# Mutating a minibinder against an LprI-like protein

The target was a lysozyme inhibitor LprI-like N-terminal domain-containing protein from Erythrobacteraceae.

Target sequence: MKASDGITSEMRACLHAEYNRLDRELNATYRSVMKQLRSKELRSRLVNSQRAWIWRRDYDCQLKAENSGFRGGTAADIIQDDCLVTSVRKRIEWLRKVPANPGYLTKV

Starting minibinder sequence: SKKLFKKYYKKLKKENKKIFKKLNKKERKLVKELFKQLVEDGDPEAAEEILVELFADPFFKTPEGQKLIMDIYKAAKEAVAEQ

Predicted starting complex, target first:
């Protein structure tokens, strides 16, 4: 529907802008936490943790979009984008807690 | 879900036969557990922790190891879609 397409385009633009803002905040937060970690081992674990989180985020959000019932459509794209935004927000919150909770990086 | 795990894990191993022969015992265990967590809707933190261990392993830093991780996720996605 044409009105839906216009509204959907605006929603995606807003989500992309928010994602870009959060991505910059994530990168700044990640760098700040890396500086606060006192050991090479903890810094290395944070690198690996960040890579692992990216893989899991992408998988989870892709599945959420595919399972939405709007497969292949603009609505599914919005669901994926919202999932990504939400995931980045949660990761920033988690990262901020790491300097006070280095055990987050050493659990198996 | 165990039926789908067996079906798609067998397919994953068949399609990556040469790579699986190169894996040591620890690496095979990590691969199998990662696949299990992804297919059986396991704890998201458990899958992430397994990935952290895989990324610490030099084999999984190579293009061949990265391809295997991609194939694990592809096979898990196919298994979940069949549910």
């Amino acid at each position: 529907m044409k009105a839906s397409d216009g509204i959907t385009s605006e929603m995606r633009a807003c989500l992309h802008a928010e994602y870009n803002r959060l991505d910059r905040e994530l990168n700044a937060t990640y760098r700040s936490v890396m500086k606060q970690l006192r050991s090479k081992e903890l810094r290395s674990r944070l690198v690996n943790s960040q890579r692992a989180w990216i893989w899991r985020r992408d998988y989870d959000c892709q599945l959420k979009a595919e399972n939405s019932g709007f497969r292949g459509g603009t609505a599914a794209d919005i669901i994926q984008d919202d999932c990504l935004v939400t995931s980045v927000r949660k990761r920033i919150e988690w990262l901020r807690k790491v300097p006070a909770n280095p055990g987050y990086l050493t659990k198996v | 879900s165990k039926k789908l795990f067996k079906k798609y894990y067998k397919k994953l191993k068949k399609e990556n036969k040469k790579i699986f022969k190169k894996l040591n015992k620890k690496e095979r265990k990590l691969v199998k557990e990662l696949f299990k967590q992804l297919v059986e809707d396991g704890d998201p933190e458990a899958a992430e922790e397994i990935l952290v261990e895989l990324f610490a392993d030099p084999f999984f830093k190579t293009p061949e190891g990265q391809k295997l991780i991609m194939d694990i996720y592809k096979a898990a996605k196919e298994a979940v879609a069949e549910q």

All structures and changes in binding described here were computed by a predictive model, and none was measured.

1. The first variant combined E49→Q + A56→Q + A76→Y. On binder helix 3, E49 had grazed target K107 and V108, and A56 target N48; on helix 4, A76 had rested against target Y59. The result was expected to be a much weaker binder than the starting design, which remained the incumbent, or best so far. No reliable complex emerged. Tyrosine may have overfilled the space beside target Y59, but the mutations' effects could not be separated.

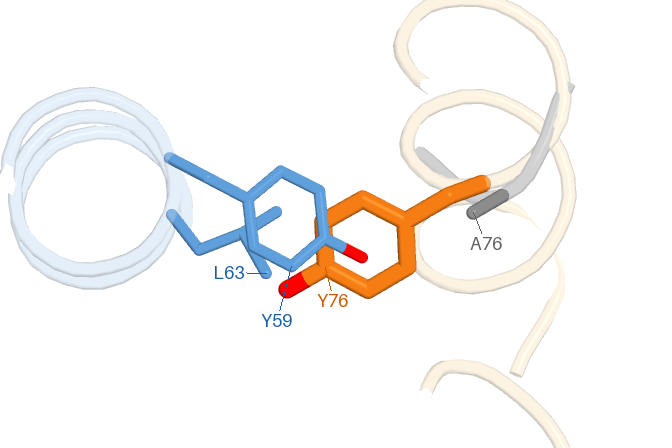
A76→Y overlaid on the earlier design's pose near target Y59 and L63, with the old side chain gray, the new one orange and target residues blue. Dashes in these pictures mark polar contacts in a single prediction; the text goes by what most predictions agree on, which may be fewer bonds.

2. V52→L lengthened a helix 3 side chain that lay against target N48 and S49. A much weaker binder was expected. The model could not place the variant with confidence, perhaps because leucine reached too far for the gap between the helices.

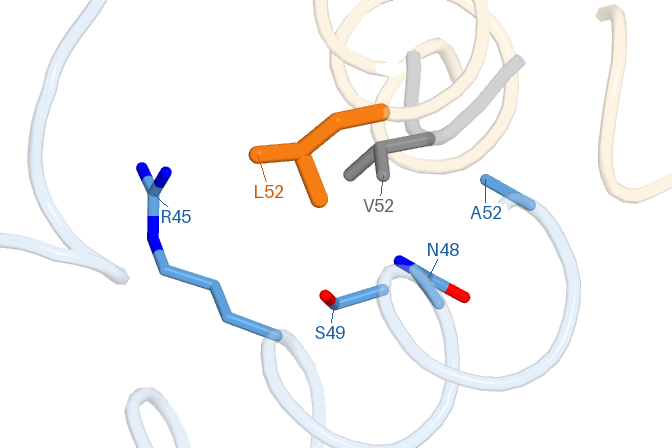
V52→L beside target R45, N48, S49 and A52.

3. E48→D shortened the helix 3 glutamate that contacted target A52 and W53 and formed a salt bridge with target R91. This variant was expected to bind far more weakly, and its position on the target was uncertain. Aspartate keeps the negative charge, so reach probably mattered here.

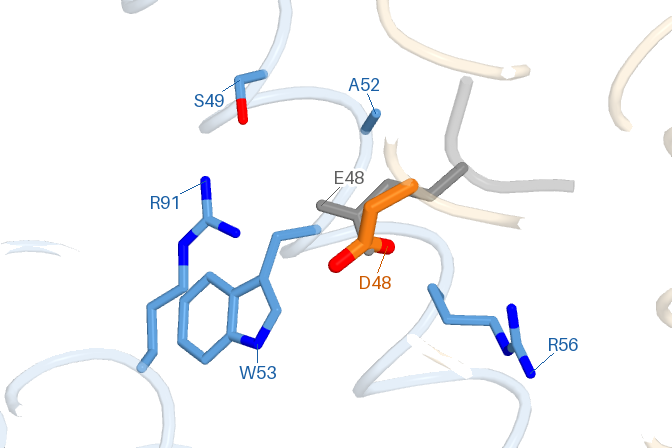
E48→D with target A52, W53, R56 and R91.

4. L38→W enlarged a helix 2 residue that leaned on target Y59 and also formed a backbone hydrogen bond with it. The expectation was a much weaker binder. There was no trustworthy complex to inspect, though the broad indole ring plausibly could not fit where leucine had.

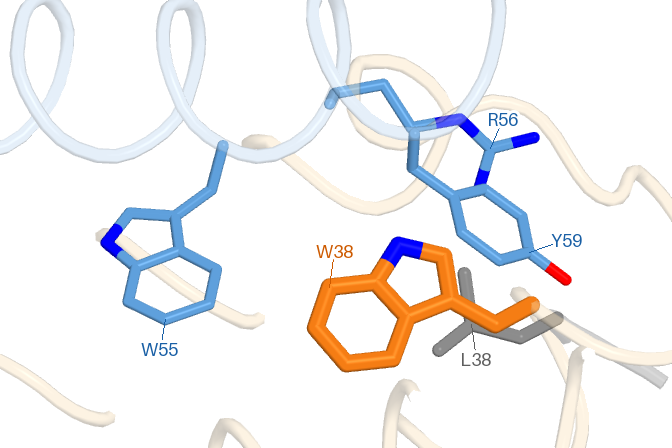
L38→W superimposed on the earlier design's pose, near target W55, R56 and Y59.

5. E49→R reversed the charge of the helix 3 residue that skimmed target K107 and V108. Expected binding was about the same, and the incumbent stayed. The arginine lay against target V108 and hydrogen-bonded to its backbone, while binder K77 lost its packing against target Q62. These changes may have cancelled, or contacts with the target's chain end may have been worth little.

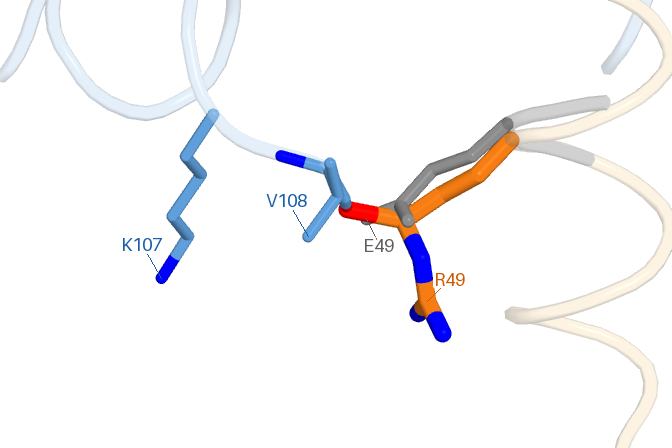
E49→R next to target K107 and V108.

6. A47→R + Q66→Y + I69→L altered helices 3 and 4. Binder A47 had sat against target R56, Q66 had brushed target R51 and W55, and I69 had pressed on that same tryptophan. The combination was expected to be a weaker binder and gave no dependable arrangement. An arginine facing target R56 could have been repelled, although either change near target W55 might also have contributed.

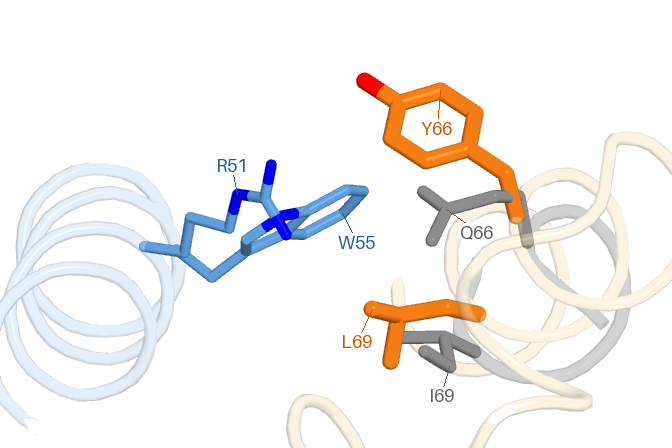
I69→L and Q66→Y with target R51 and W55.

7. E48→R replaced the helix 3 acid that touched target A52 and W53 and paired with target R91. Binding was expected to be much weaker. The model settled on no convincing complex, likely because an attraction to target R91 had become a repulsion.

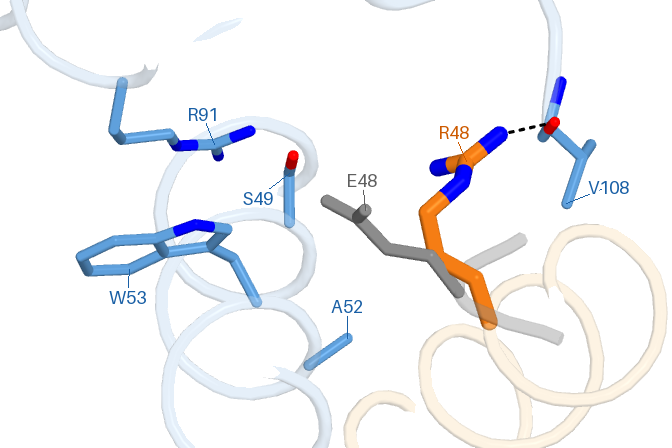
E48→R among target S49, A52, W53 and R91.

8. M70→A trimmed a helix 4 methionine that rested on target W55. The variant was expected to be a stronger binder and became the incumbent. Alanine only grazed the ring, but binder P44 and E48 now contacted target R56, with E48 adding a salt bridge. Binder A47 lost its packing against target R56, as did K77 against target Q62. Removing the long side chain may have let the helices settle into a better position.

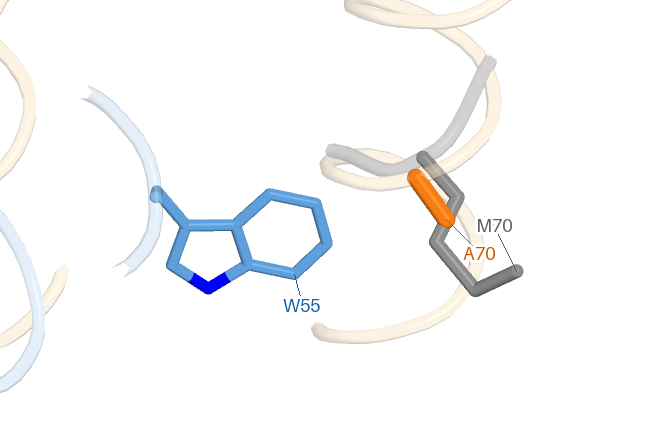
M70→A beside target W55.

9. E48→K put a positive charge on helix 3 where glutamate now bridged target R56 and R91 and touched target A52 and W53. A weaker binder than the new incumbent was expected. Lysine kept only packing against target R56, where binder A47 displaced P44 as a contact, and binder L51 came away from target W55. The missing salt bridges were the likeliest cause.

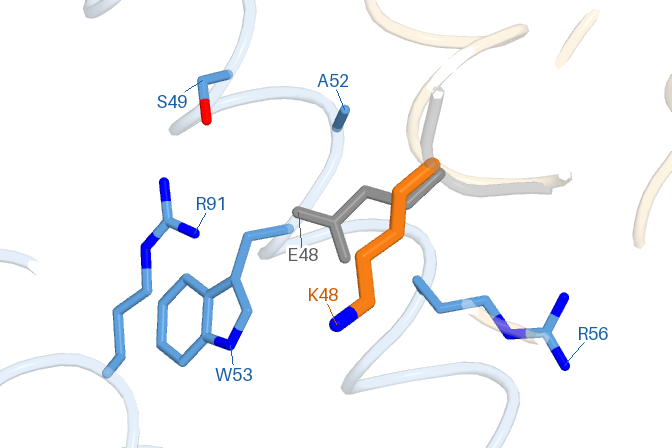
E48→K with target A52, W53, R56 and R91.

10. K77→F exchanged a helix 4 lysine that lay along target Y59, hydrogen-bonded to target Q62 and formed a salt bridge with target E66. This variant was expected to be a much stronger binder, and the mutation joined M70→A in the incumbent. The ring nestled against target Q62, L63 and E66; binder A81 also reached E66, while P44 left target R56. Covering L63 and the carbon portions of its neighbours probably outweighed the lost polar bonds, which often contribute little when exposed to water.

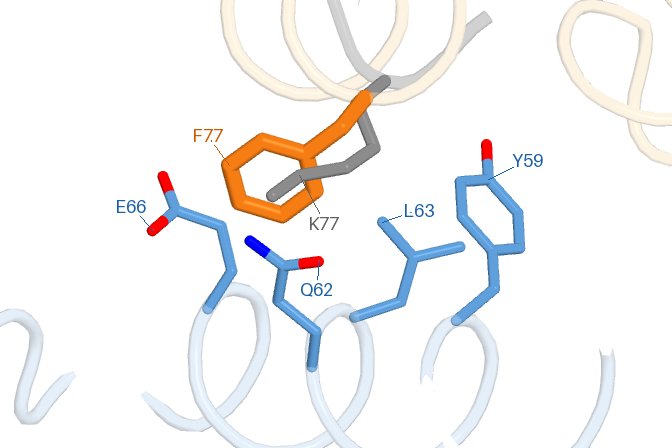
K77→F with target Y59, Q62, L63 and E66.

11. I69→V removed one carbon from a helix 4 residue in contact with target W55. The variant was expected to bind about as well as the incumbent and was not kept. Valine still met the ring, suggesting that the extra carbon was dispensable.

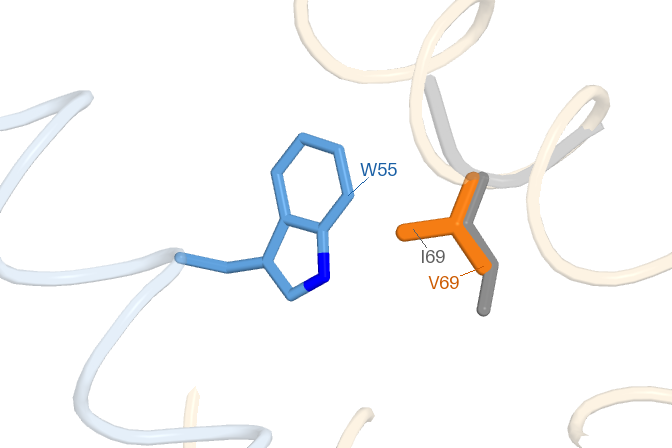
I69→V next to target W55.

12. A70→K placed a long, charged side chain on helix 4, where alanine lightly touched target W55. Expected binding was weaker. Lysine made similarly faint contact, so the contacts did not explain the loss. Together with the methionine result, it hinted that long, flexible side chains suited this position poorly.

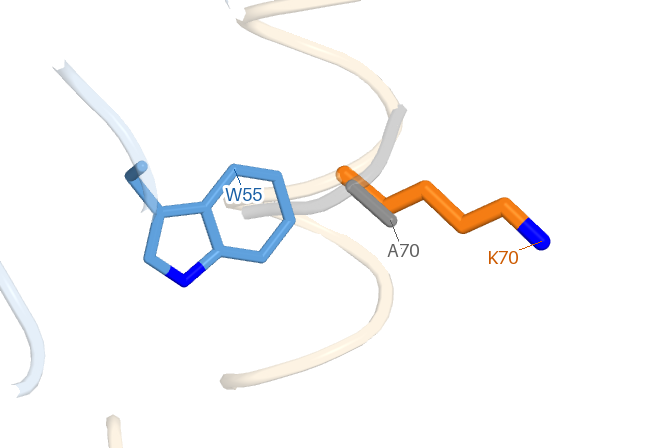
A70→K near target W55.

13. A56→K + A70→Y + F77→E changed helices 3 and 4. The binder's alanines had skimmed target N48 and W55, respectively, and its phenylalanine had covered target Q62, L63 and E66. The prediction was for a much weaker binder, with no well-defined complex. Glutamate would remove the nonpolar cover and bring a like charge near target E66, but the other mutations could have shared the blame.

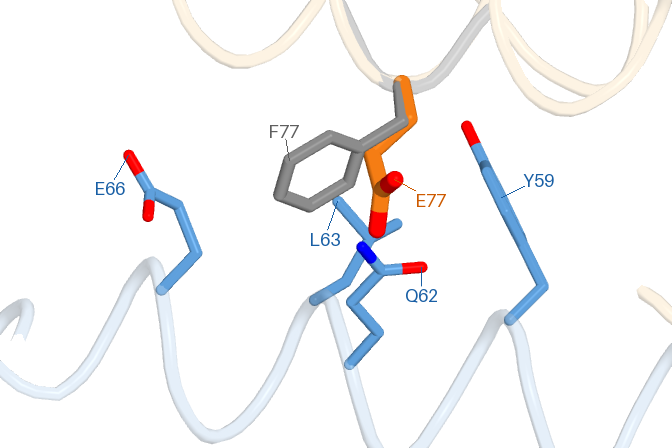
F77→E laid over the earlier design's pose, with target Y59, Q62, L63 and E66.

14. E27→N + E40→V + I69→V replaced two helix 2 glutamates that had no lasting contact with the target, along with the helix 4 isoleucine on target W55. Expected to be a stronger binder, this variant became the incumbent with all three mutations. Binder V69 stayed on the tryptophan, P44 returned to target R56, and loop residue F60 gained a backbone hydrogen bond to target R51. Since I69→V alone had been neutral, the gain seemed to need at least one helix 2 mutation, perhaps acting indirectly through charge or helix position.

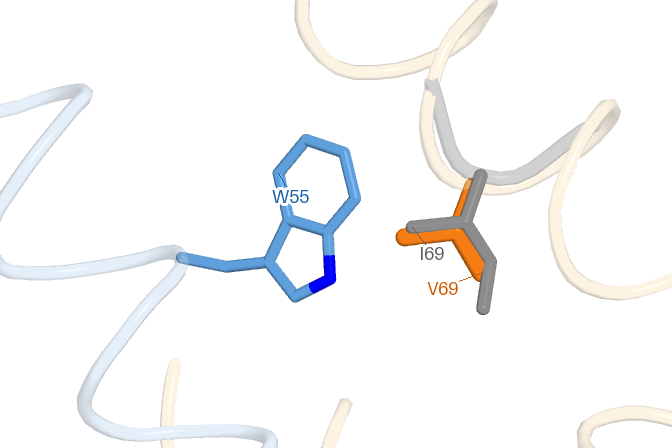
I69→V beside target W55.

15. L51→W introduced a large aromatic group on helix 3, where leucine fitted against target A52 and W55. A far weaker binder was expected, and the model found no reliable way to seat it. This central site probably lacked room for tryptophan.

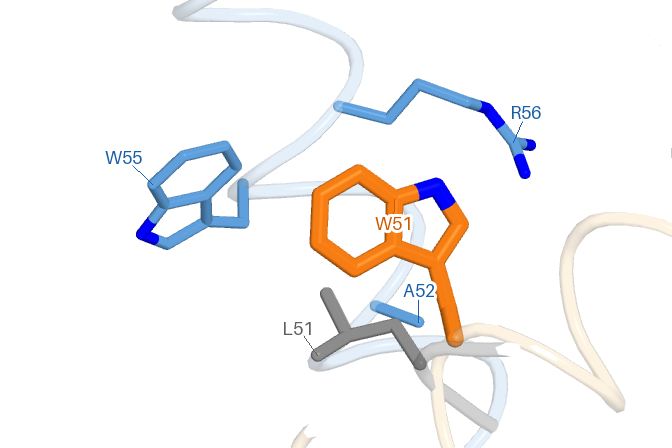
L51→W with target A52, W55 and R56.

16. E49→L + L51→V + A56→V all fell on helix 3. Binder E49 by now had no consistent partner, L51 contacted target A52 and W55, and A56 grazed target N48. The variant was expected to be a weaker binder. Its V51 kept target A52 but lost W55, while its L49 and V56 made only glancing contacts. Binder P44 shifted from target R56 to D60, binder E45 met target R56, and binder F60 lost its hydrogen bond. Shortening residue 51 was a plausible cause, though it was never tested alone.

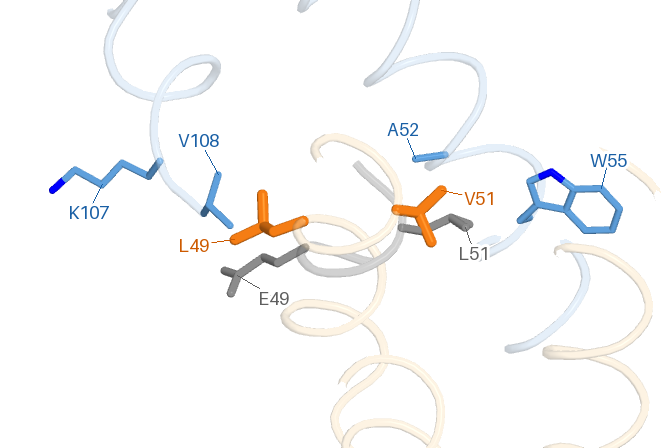
L51→V and E49→L with target A52, W55, K107 and V108.

17. E48→K was applied to the current incumbent, whose helix 3 glutamate touched target A52 and paired with target R56 and R91. This time the expectation was a much weaker binder, without a credible complex. A positive side chain facing the arginines was again the likely problem.

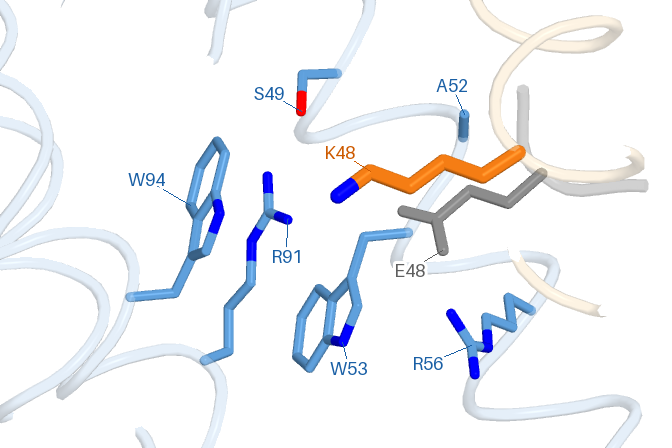
E48→K overlaid on the earlier design's pose, near target A52, W53, R56 and R91.

18. A70→I added a branched, nonpolar side chain on helix 4, where alanine had come to rest against target W55. Expected binding was essentially unchanged, so alanine stayed. Isoleucine contacted the same ring, which suggested that compact bulk was tolerated but added nothing.

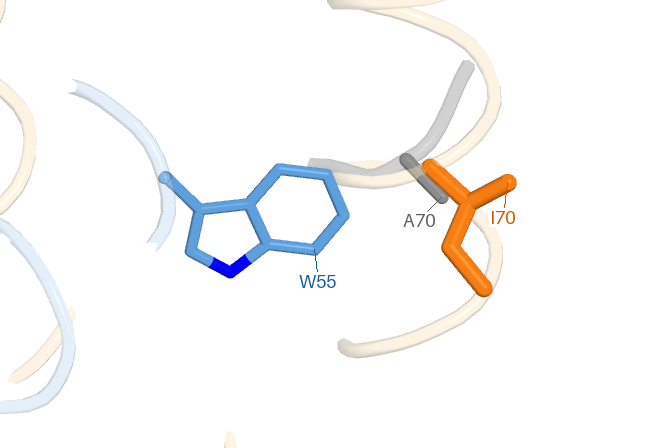
A70→I next to target W55.

19. V52→A shrank a helix 3 residue that now only brushed target N48, S49 and A52. The variant was expected to be a comparable binder and was not adopted. Alanine kept those light contacts, and binder E49 gained a salt bridge with target K107. Given the earlier leucine result, staying small seemed to matter more here than filling space.

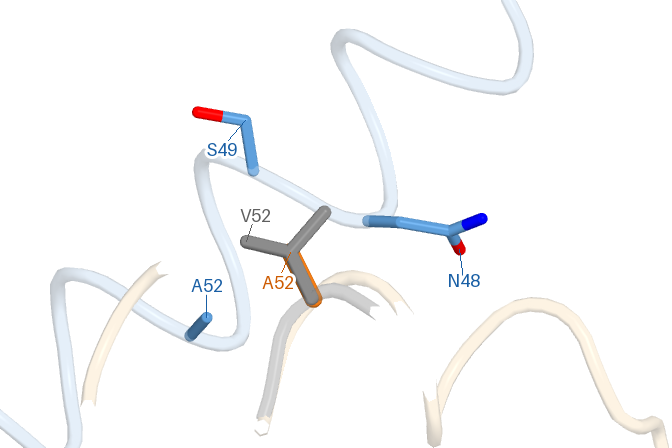
V52→A with target N48, S49 and A52.

The best design overall was variant 14, carrying E27→N + E40→V + I69→V + M70→A + K77→F. It was expected to be a much stronger binder than the starting design, and its interface was predicted with confidence.

Final minibinder sequence: SKKLFKKYYKKLKKENKKIFKKLNKKNRKLVKELFKQLVVDGDPEAAEEILVELFADPFFKTPEGQKLVADIYKAAFEAVAEQ

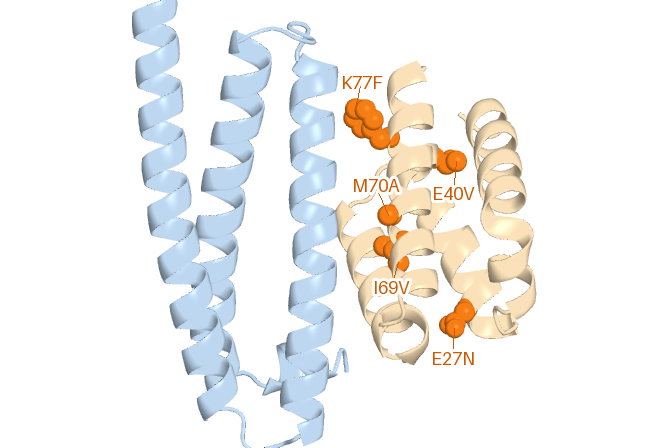
The whole final complex, with the target pale blue, the binder pale orange and the side chains that differ from the start as orange spheres.

The predictions favored a binder that covered the target's helical face with closely fitted nonpolar side chains. Binder L51, F55, V69, A70 and Y73 surrounded target W55, while binder L38, Y73, A76 and F77 gathered around target Y59. The binder's F55 and Y73 were never mutated, so their importance was inferred from contacts alone. The clearest gain came from phenylalanine in place of lysine at binder position 77, over target Q62, L63 and E66, a patch that binder V80 and A81 also reached.

The predictions also favored glutamate at binder position 48, with the charge and length to pair with target R56 and R91; aspartate, lysine and arginine all fared worse. Elsewhere on the binder they preferred compact side chains: valine or alanine at 52, isoleucine or valine at 69, and alanine or isoleucine at 70. They disfavored tryptophan in place of leucine at 38 or 51, leucine at 52, and methionine or lysine at 70. Extra polar bonds to target K107 or V108 brought no predicted net benefit.